# Mutations in a minibinder against a response regulatory domain-containing protein

The target is a response regulatory domain-containing protein.

Target sequence: MEFVHPLEPILIIDDTKSSRDYLNQILTDLGYEDILECEDFDCAKPLLSEKSPKVIFLDVEIPDSEGSDILTYINNRYPHIHVVICFGHNSFENVENTWELGAKGVIAKPFNVQKVDTVMKRLELIE

Starting binder: NRARRERRARFVAFLRDYIAGEVPPRPTKEQREMQGQFAALDLEELERLLVALEAIAREEAAQ

Backbone model:
Amino acid sequence: MEFVHPLEPILIIDDTKSSRDYLNQILTDLGYEDILECEDFDCAKPLLSEKSPKVIFLDVEIPDSEGSDILTYINNRYPHIHVVICFGHNSFENVENTWELGAKGVIAKPFNVQKVDTVMKRLELIE
Amino acid sequence: NRARRERRARFVAFLRDYIAGEVPPRPTKEQREMQGQFAALDLEELERLLVALEAIAREEAAQ
């Protein structure tokens, strides 16, 4: 018997391969199996309808789009997707856009198992 | 705009209280949502976030 986790598929949107790989590994270690990756929103946009992700980890500094525009797009068209904003050392000011636009969580890089587990556990409670 | 600045001011005030350990005993819905959004940040990260948000508010006041 196969069970579909209510928070899968998980989509990672980050243009930095090492960040994507590390976050993927953490999620895998926590037991999540259906993980999708994109380096930009052009890659991610068709997956929103085709794969129906339940959680998106969105880096605020991806090319070609501002994180606030991406979050607005997702919340308007896919309001059931939980968006978690990921930000780096030099982008703390970008968090302002996330809480106003309805992001469900934020994680400061570098990622670790405890931070990701905390976010995922809270998302499970909202479900 | 004004609504955005007012929301930021409430966010900053709550974050400052939260870092100091002075969370209200009956938080509002907005405050509960903020707590959930920050749940993965440690105190050092929360302090850095507070500094960044205060700098934005200061820049806006100087315009």

All structures and binding effects here are computed, not measured in a laboratory.

## Arg7Gly and Leu49Arg

The starting binder is our first baseline. This design puts glycine in place of its Arg7, which touches target Trp99, and arginine in place of Leu49, which touches target Phe92 and Val95. In the prediction, the pair appears to compromise binding. No reliable pose emerges, so contacts cannot explain the loss.

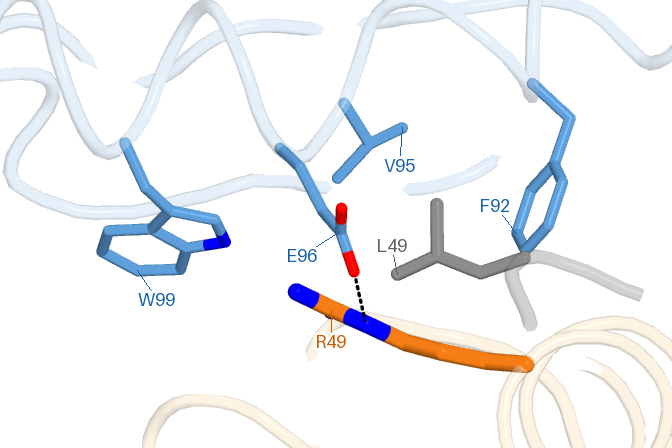
Leu49Arg near target Phe92 and Val95, with the old side chain gray, the new one orange and target residues blue. Only one of the repeated predictions is pictured each time, with dashes for its possible hydrogen bonds; only those that persist from model to model count as bonds in the text.

## Arg8Lys and Ile56Thr

Lysine goes in place of Arg8, salt-bridged to target Glu96, and threonine in place of Ile56, which grazes target Glu93 and Glu96. Predicted binding is on par with the baseline, which stays. Lysine keeps the bridge, probably because the charge is conserved, and threonine rests against Glu96.

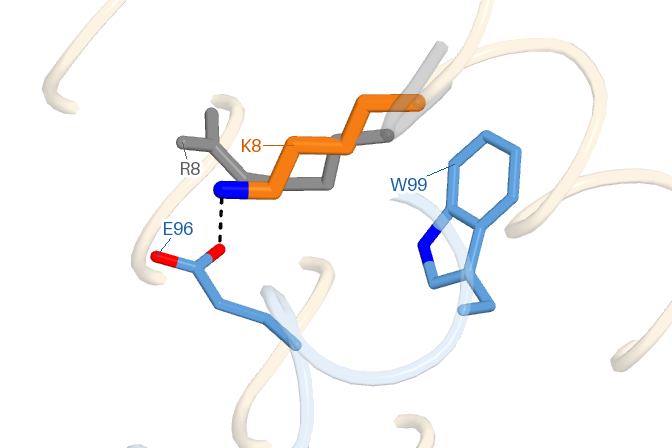
Arg8Lys beside target Glu96 and Trp99.

## Gln37Ile

Isoleucine goes in place of Gln37, which touches target Trp99 and hydrogen-bonds to the target backbone at Ala103 and Val106. This design outperforms the baseline in modelled binding and replaces it. Isoleucine lies against target Trp99, Gly105 and Val106, suggesting a site that prefers a nonpolar side chain to an amide.

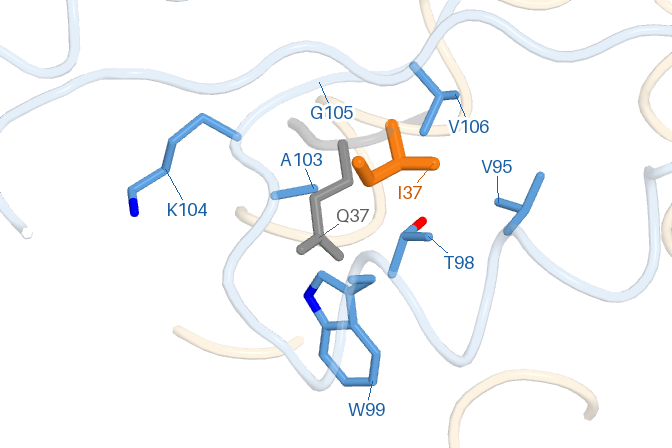
Gln37Ile among target Trp99, Gly105 and Val106.

## Met34Ile and Leu49Gln

Next come isoleucine in place of Met34, against target Trp99, and glutamine in place of Leu49, against target Phe92 and Val95. The mutant is expected to bind far more avidly and becomes the baseline. Both positions keep their neighbors, and glutamine adds hydrogen bonds to the target backbone at Glu93 and Val95. These may anchor the binder's third helix, though neither mutation is tested alone.

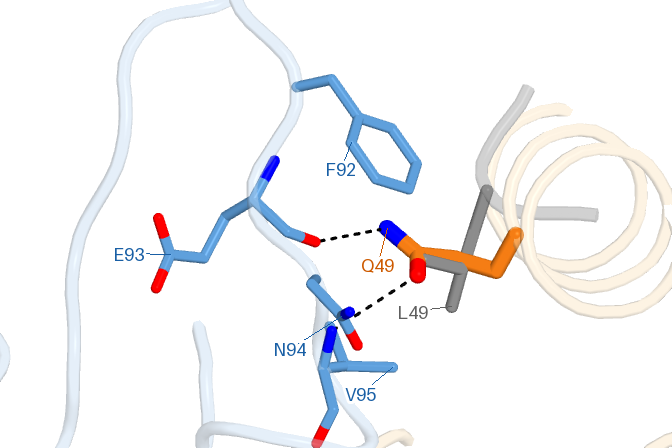
Leu49Gln beside target Phe92, Glu93 and Val95.

## Ile37Met and Ala39Pro

Methionine goes in place of Ile37, now contacting target Val95, Trp99, Ala103 and Lys104, and proline in place of Ala39, which grazes target Thr118 and Arg122. Following these mutations, computed binding is essentially unaltered, and the baseline stays. Methionine reaches target Thr98 and proline meets Thr118; one flexible or branched hydrophobe may serve about as well as another at position 37.

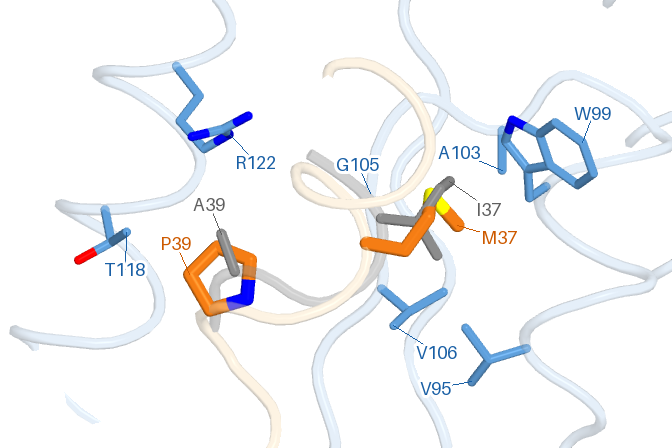
Ile37Met and Ala39Pro with target Trp99 and Thr118.

## Arg4Val and Ile37Asn

Valine goes in place of Arg4, salt-bridged to target Glu96 and Glu100, and asparagine in place of Ile37, beside target Val95 and Trp99. As modelled, this is a much weaker binder. Valine makes no lasting contact, while asparagine bonds to the target backbone as glutamine did. Lost charge pairing and lost nonpolar contact could both contribute.

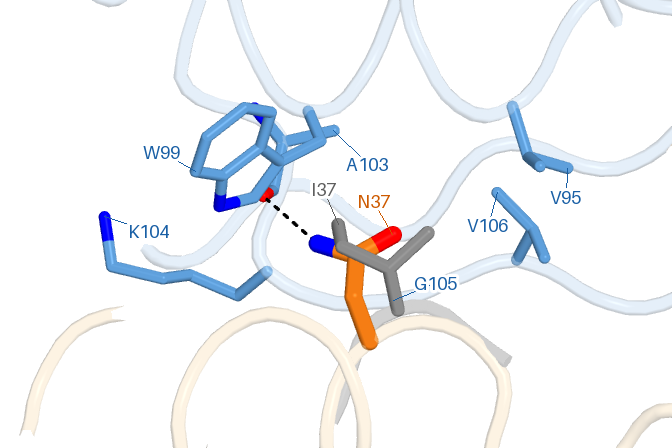
Ile37Asn near target Trp99, Ala103 and Val106.

## Gln35Arg and Ile37Met

This design has arginine in place of Gln35, which skims target Arg122, and methionine in place of Ile37, against target Trp99. The pair appears neutral in the prediction and is not kept. Methionine again reaches target Thr98, while arginine approaches the like-charged Arg122. Their effects may be small or may cancel.

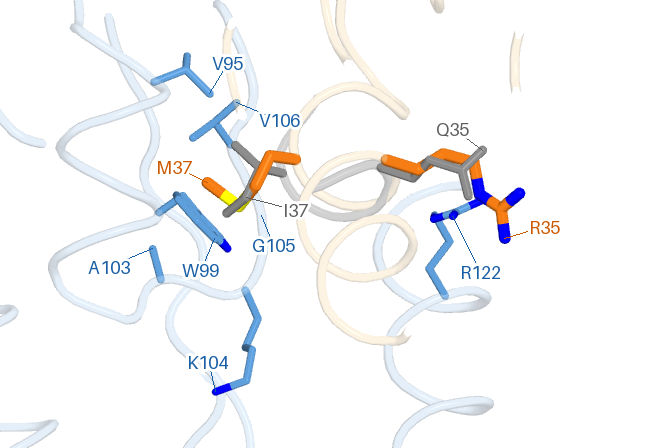
Ile37Met and Gln35Arg with target Trp99 and Arg122.

## Phe11Trp and Ile37Phe

Tryptophan goes in place of Phe11 and phenylalanine in place of Ile37; both old residues touch target Val95 and Trp99. Predicted binding is far looser than the baseline's. Tryptophan loses Val95, and binder Arg4 loses its bridge to target Glu96. Although Phe37 makes broad contact, the larger rings may unsettle the surrounding interface.

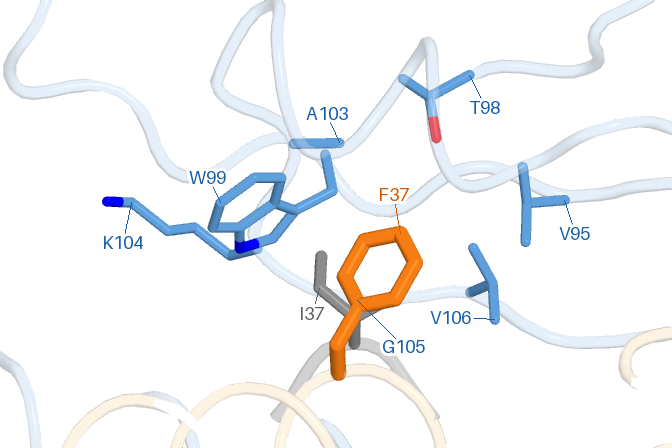
Ile37Phe among target Val95, Trp99 and Val106.

## Ile37Met and Phe38Leu

Methionine in place of Ile37, beside target Val95 and Trp99, now accompanies leucine in place of Phe38, which has no consistent target contact. This design surpasses the baseline in computed binding and is carried forward. Methionine adds target Thr98 and Gly105, while leucine only brushes Val95. The earlier methionine designs are neutral, so Leu38 or the combination may matter, but the contacts do not show why.

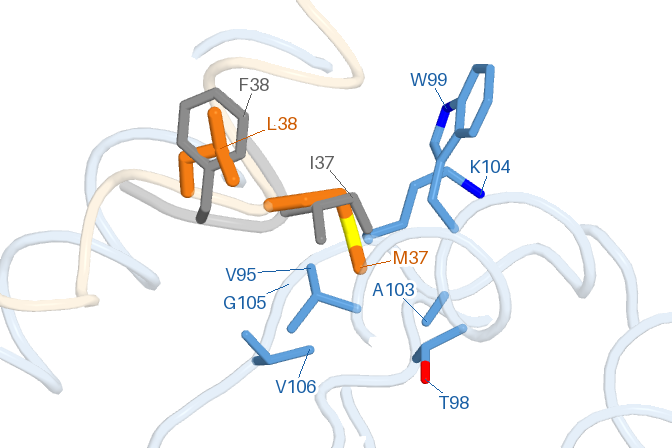
Ile37Met and Phe38Leu near target Val95, Thr98 and Trp99.

## Met37Tyr and Leu41Trp

Tyrosine goes in place of Met37, against target Thr98 and Trp99, and tryptophan in place of Leu41, against target Val106. The mutant is expected to bind less avidly than the baseline. Both rings gain contacts and hydrogen bonds, but binder Arg7 and Glu30 lose touch with Trp99. Accommodating the bulk may cost more than it returns.

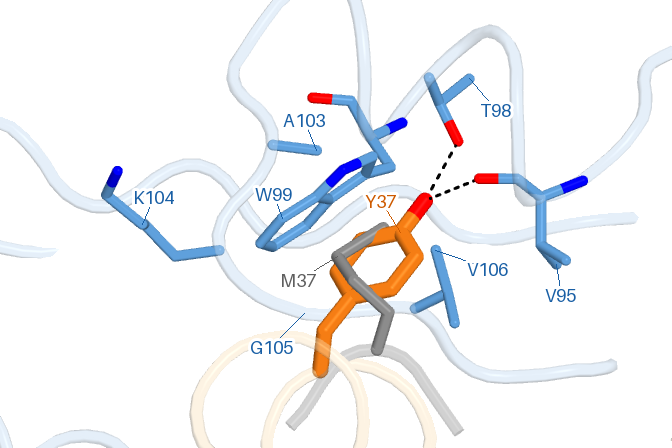
Met37Tyr among target Val95, Thr98 and Trp99.

## Met37Trp and Ala40Ser

Here tryptophan stands in place of Met37, beside target Val95 and Trp99, and serine in place of Ala40, which touches target Lys115. With these mutations, predicted binding is greatly reduced. Serine bonds to the backbone of target Val106, but binder positions 11 and 37 both lose Val95, perhaps because the indole ring shifts the fit.

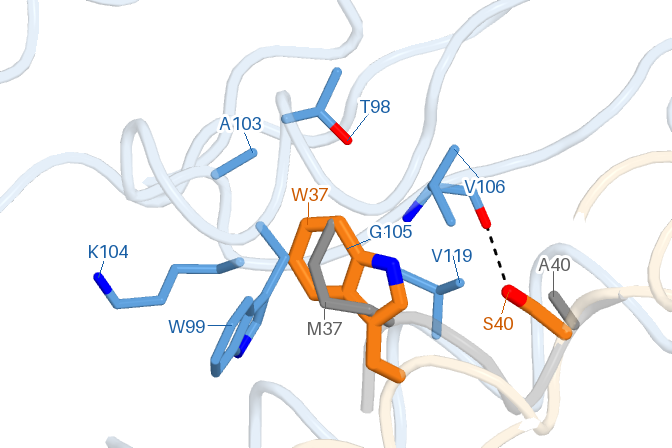
Met37Trp and Ala40Ser near target Trp99 and Val106.

## Phe11Gln and Ile34Ala

Glutamine goes in place of Phe11, which covers target Val95, Glu96 and Trp99, and alanine in place of Ile34, also against Trp99. The modelled variant seems a far weaker binder. Its pose is uncertain, but both mutations plausibly strip nonpolar cover from Trp99.

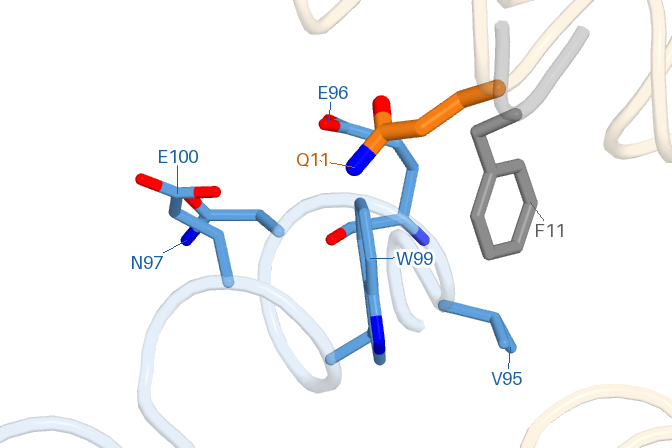
Phe11Gln laid onto the earlier design's pose, near target Val95 and Trp99.

## Phe11Asp and Gln35Ser

Aspartate goes in place of Phe11, on that same patch, and serine in place of Gln35, which skims target Arg122. The prediction suggests severely compromised binding. No dependable pose results, though an acid beside target Glu96 would likely be repelled.

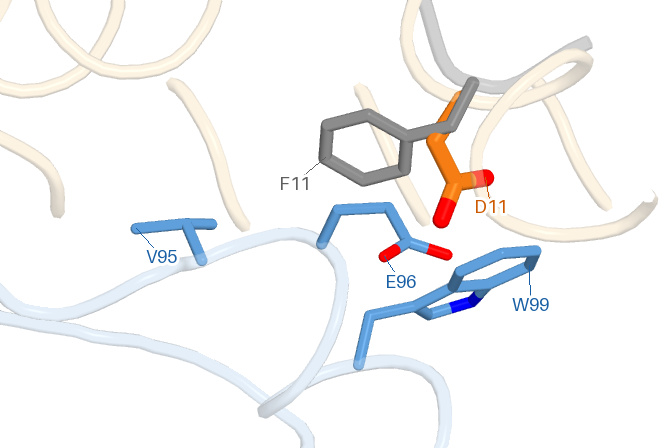
Phe11Asp laid onto the earlier design's pose, near target Glu96 and Trp99.

## Phe11Glu and Leu41Lys

Glutamate goes in place of Phe11, against target Val95, Glu96 and Trp99, and lysine in place of Leu41, against target Val106. Computed binding is much looser than the baseline's. The binder cannot be placed with confidence; burying charges against nonpolar surface is a plausible cost.

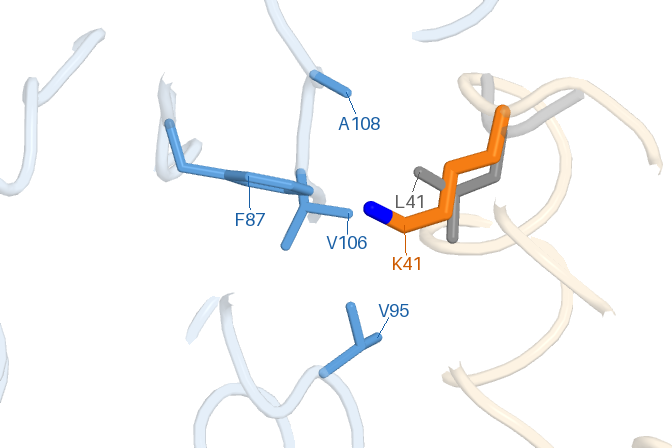
Leu41Lys laid onto the earlier design's pose, near target Phe87 and Val106.

## Ala39Glu and Gln49Leu

Glutamate goes in place of Ala39, which grazes target Thr118 and Arg122, and leucine in place of Gln49, bonded to the target backbone at Glu93 and Val95. This design falls far short of the baseline in predicted binding. Glutamate remains peripheral, while leucine touches target Phe92 and Val95 without the hydrogen bonds. That supports a role for the glutamine amide without isolating it.

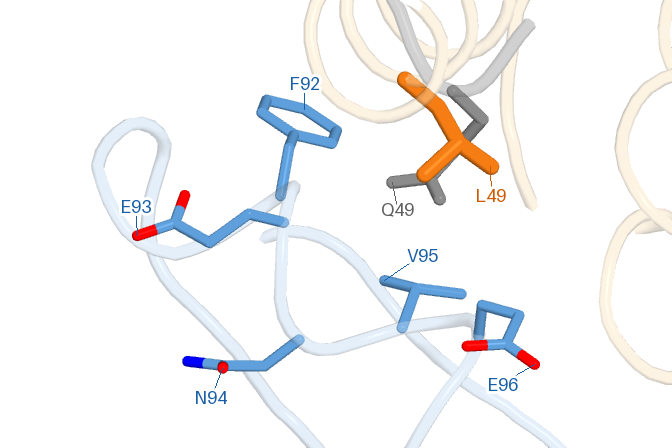
Gln49Leu beside target Phe92, Glu93 and Val95.

## Arg4Asp and Glu33Leu

Aspartate goes in place of Arg4, paired with target Glu96 and Glu100, and leucine in place of Glu33, hydrogen-bonded to target Trp99. The mutant is expected to bind far less avidly. Aspartate finds no stable partner, and leucine rests on target Trp99 and Ile126. The missing salt bridges, the missing hydrogen bond or both may be responsible.

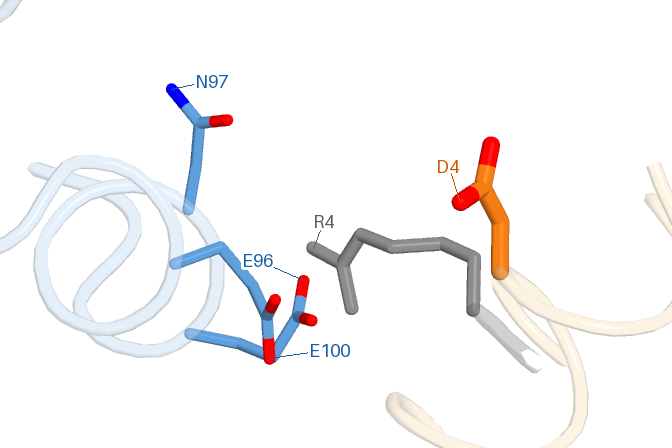
Arg4Asp near target Glu96 and Glu100.

## Arg4Lys and Gly36Gln

Lysine goes in place of Arg4, the partner of those glutamates, and glutamine in place of Gly36, which brushes target Lys104, Gly105 and Arg122. After these mutations, modelled binding drops sharply. Lysine only grazes target Glu100, while glutamine meets target Ile126. Charge alone may not replace arginine's reach and forked tip, although added bulk at position 36 could also matter.

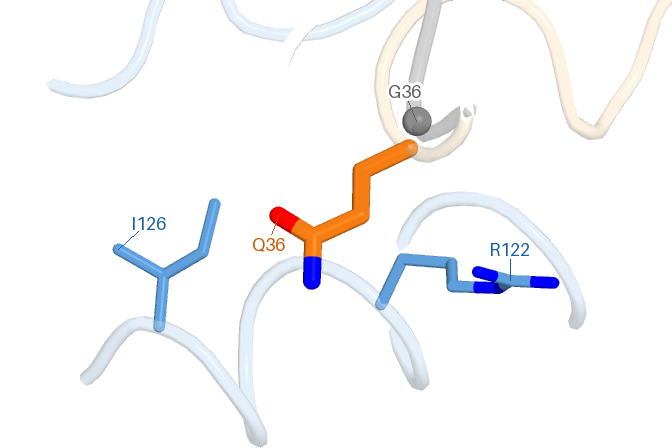
Gly36Gln near target Arg122 and Ile126.

## Met37Trp

This design has only tryptophan in place of Met37, which lies between target Val95, Trp99 and Gly105. In the model it is a much weaker binder. Tryptophan keeps methionine's neighbors and adds target Val106, but binder Arg7 loses Trp99 and binder Ala40 loses target Lys115. The ring alone suffices for the predicted loss, probably by crowding the interface.

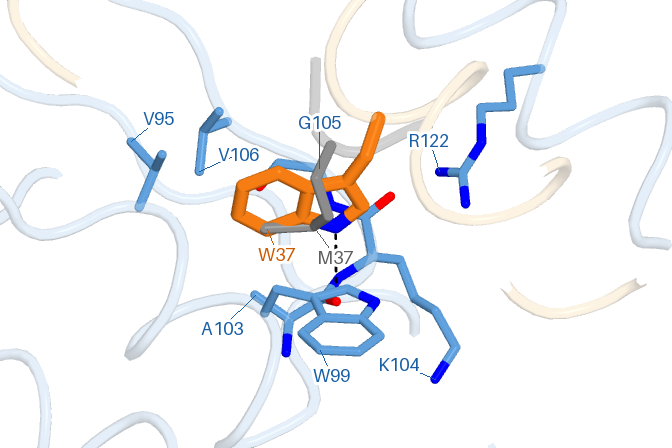
Met37Trp among target Val95, Trp99 and Val106.

## Met34Ile, Gln37Met, Phe38Leu and Leu49Gln

The best design carries these four mutations. It has a confidently modelled interface and is predicted to bind far better than the starting binder.

Final binder: NRARRERRARFVAFLRDYIAGEVPPRPTKEQREIQGMLAALDLEELERQLVALEAIAREEAAQ

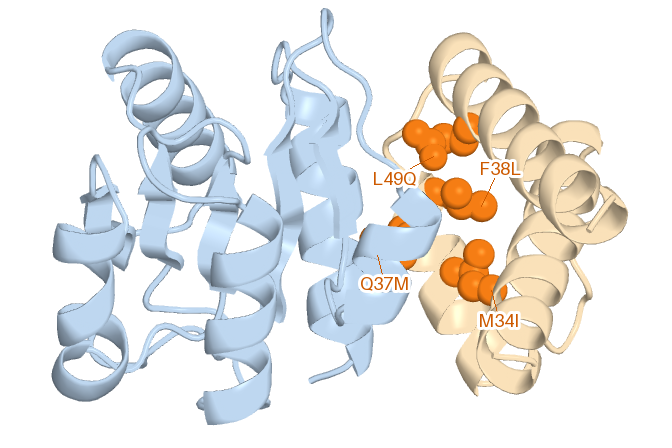
The final complex, with the target pale blue, the binder pale orange and side chains that differ from the start as orange spheres.

## What this target wants from a binder

The predictions favor nonpolar cover around target Val95, Trp99 and Val106, supplied by binder Phe11, Ile34, Met37 and Leu41, with Leu38 nearby. Position 37 suits methionine or isoleucine better than an amide or an aromatic ring. Around this core, they favor arginine at binder position 4 for target Glu96 and Glu100, a positive residue at 8, and glutamine at 49 to bond with the target backbone.

They disfavor polar or charged replacements for binder Phe11 and the loss of Arg4, although that evidence comes from paired mutations. They also caution against bulk at position 37, where extra local contacts come with losses elsewhere.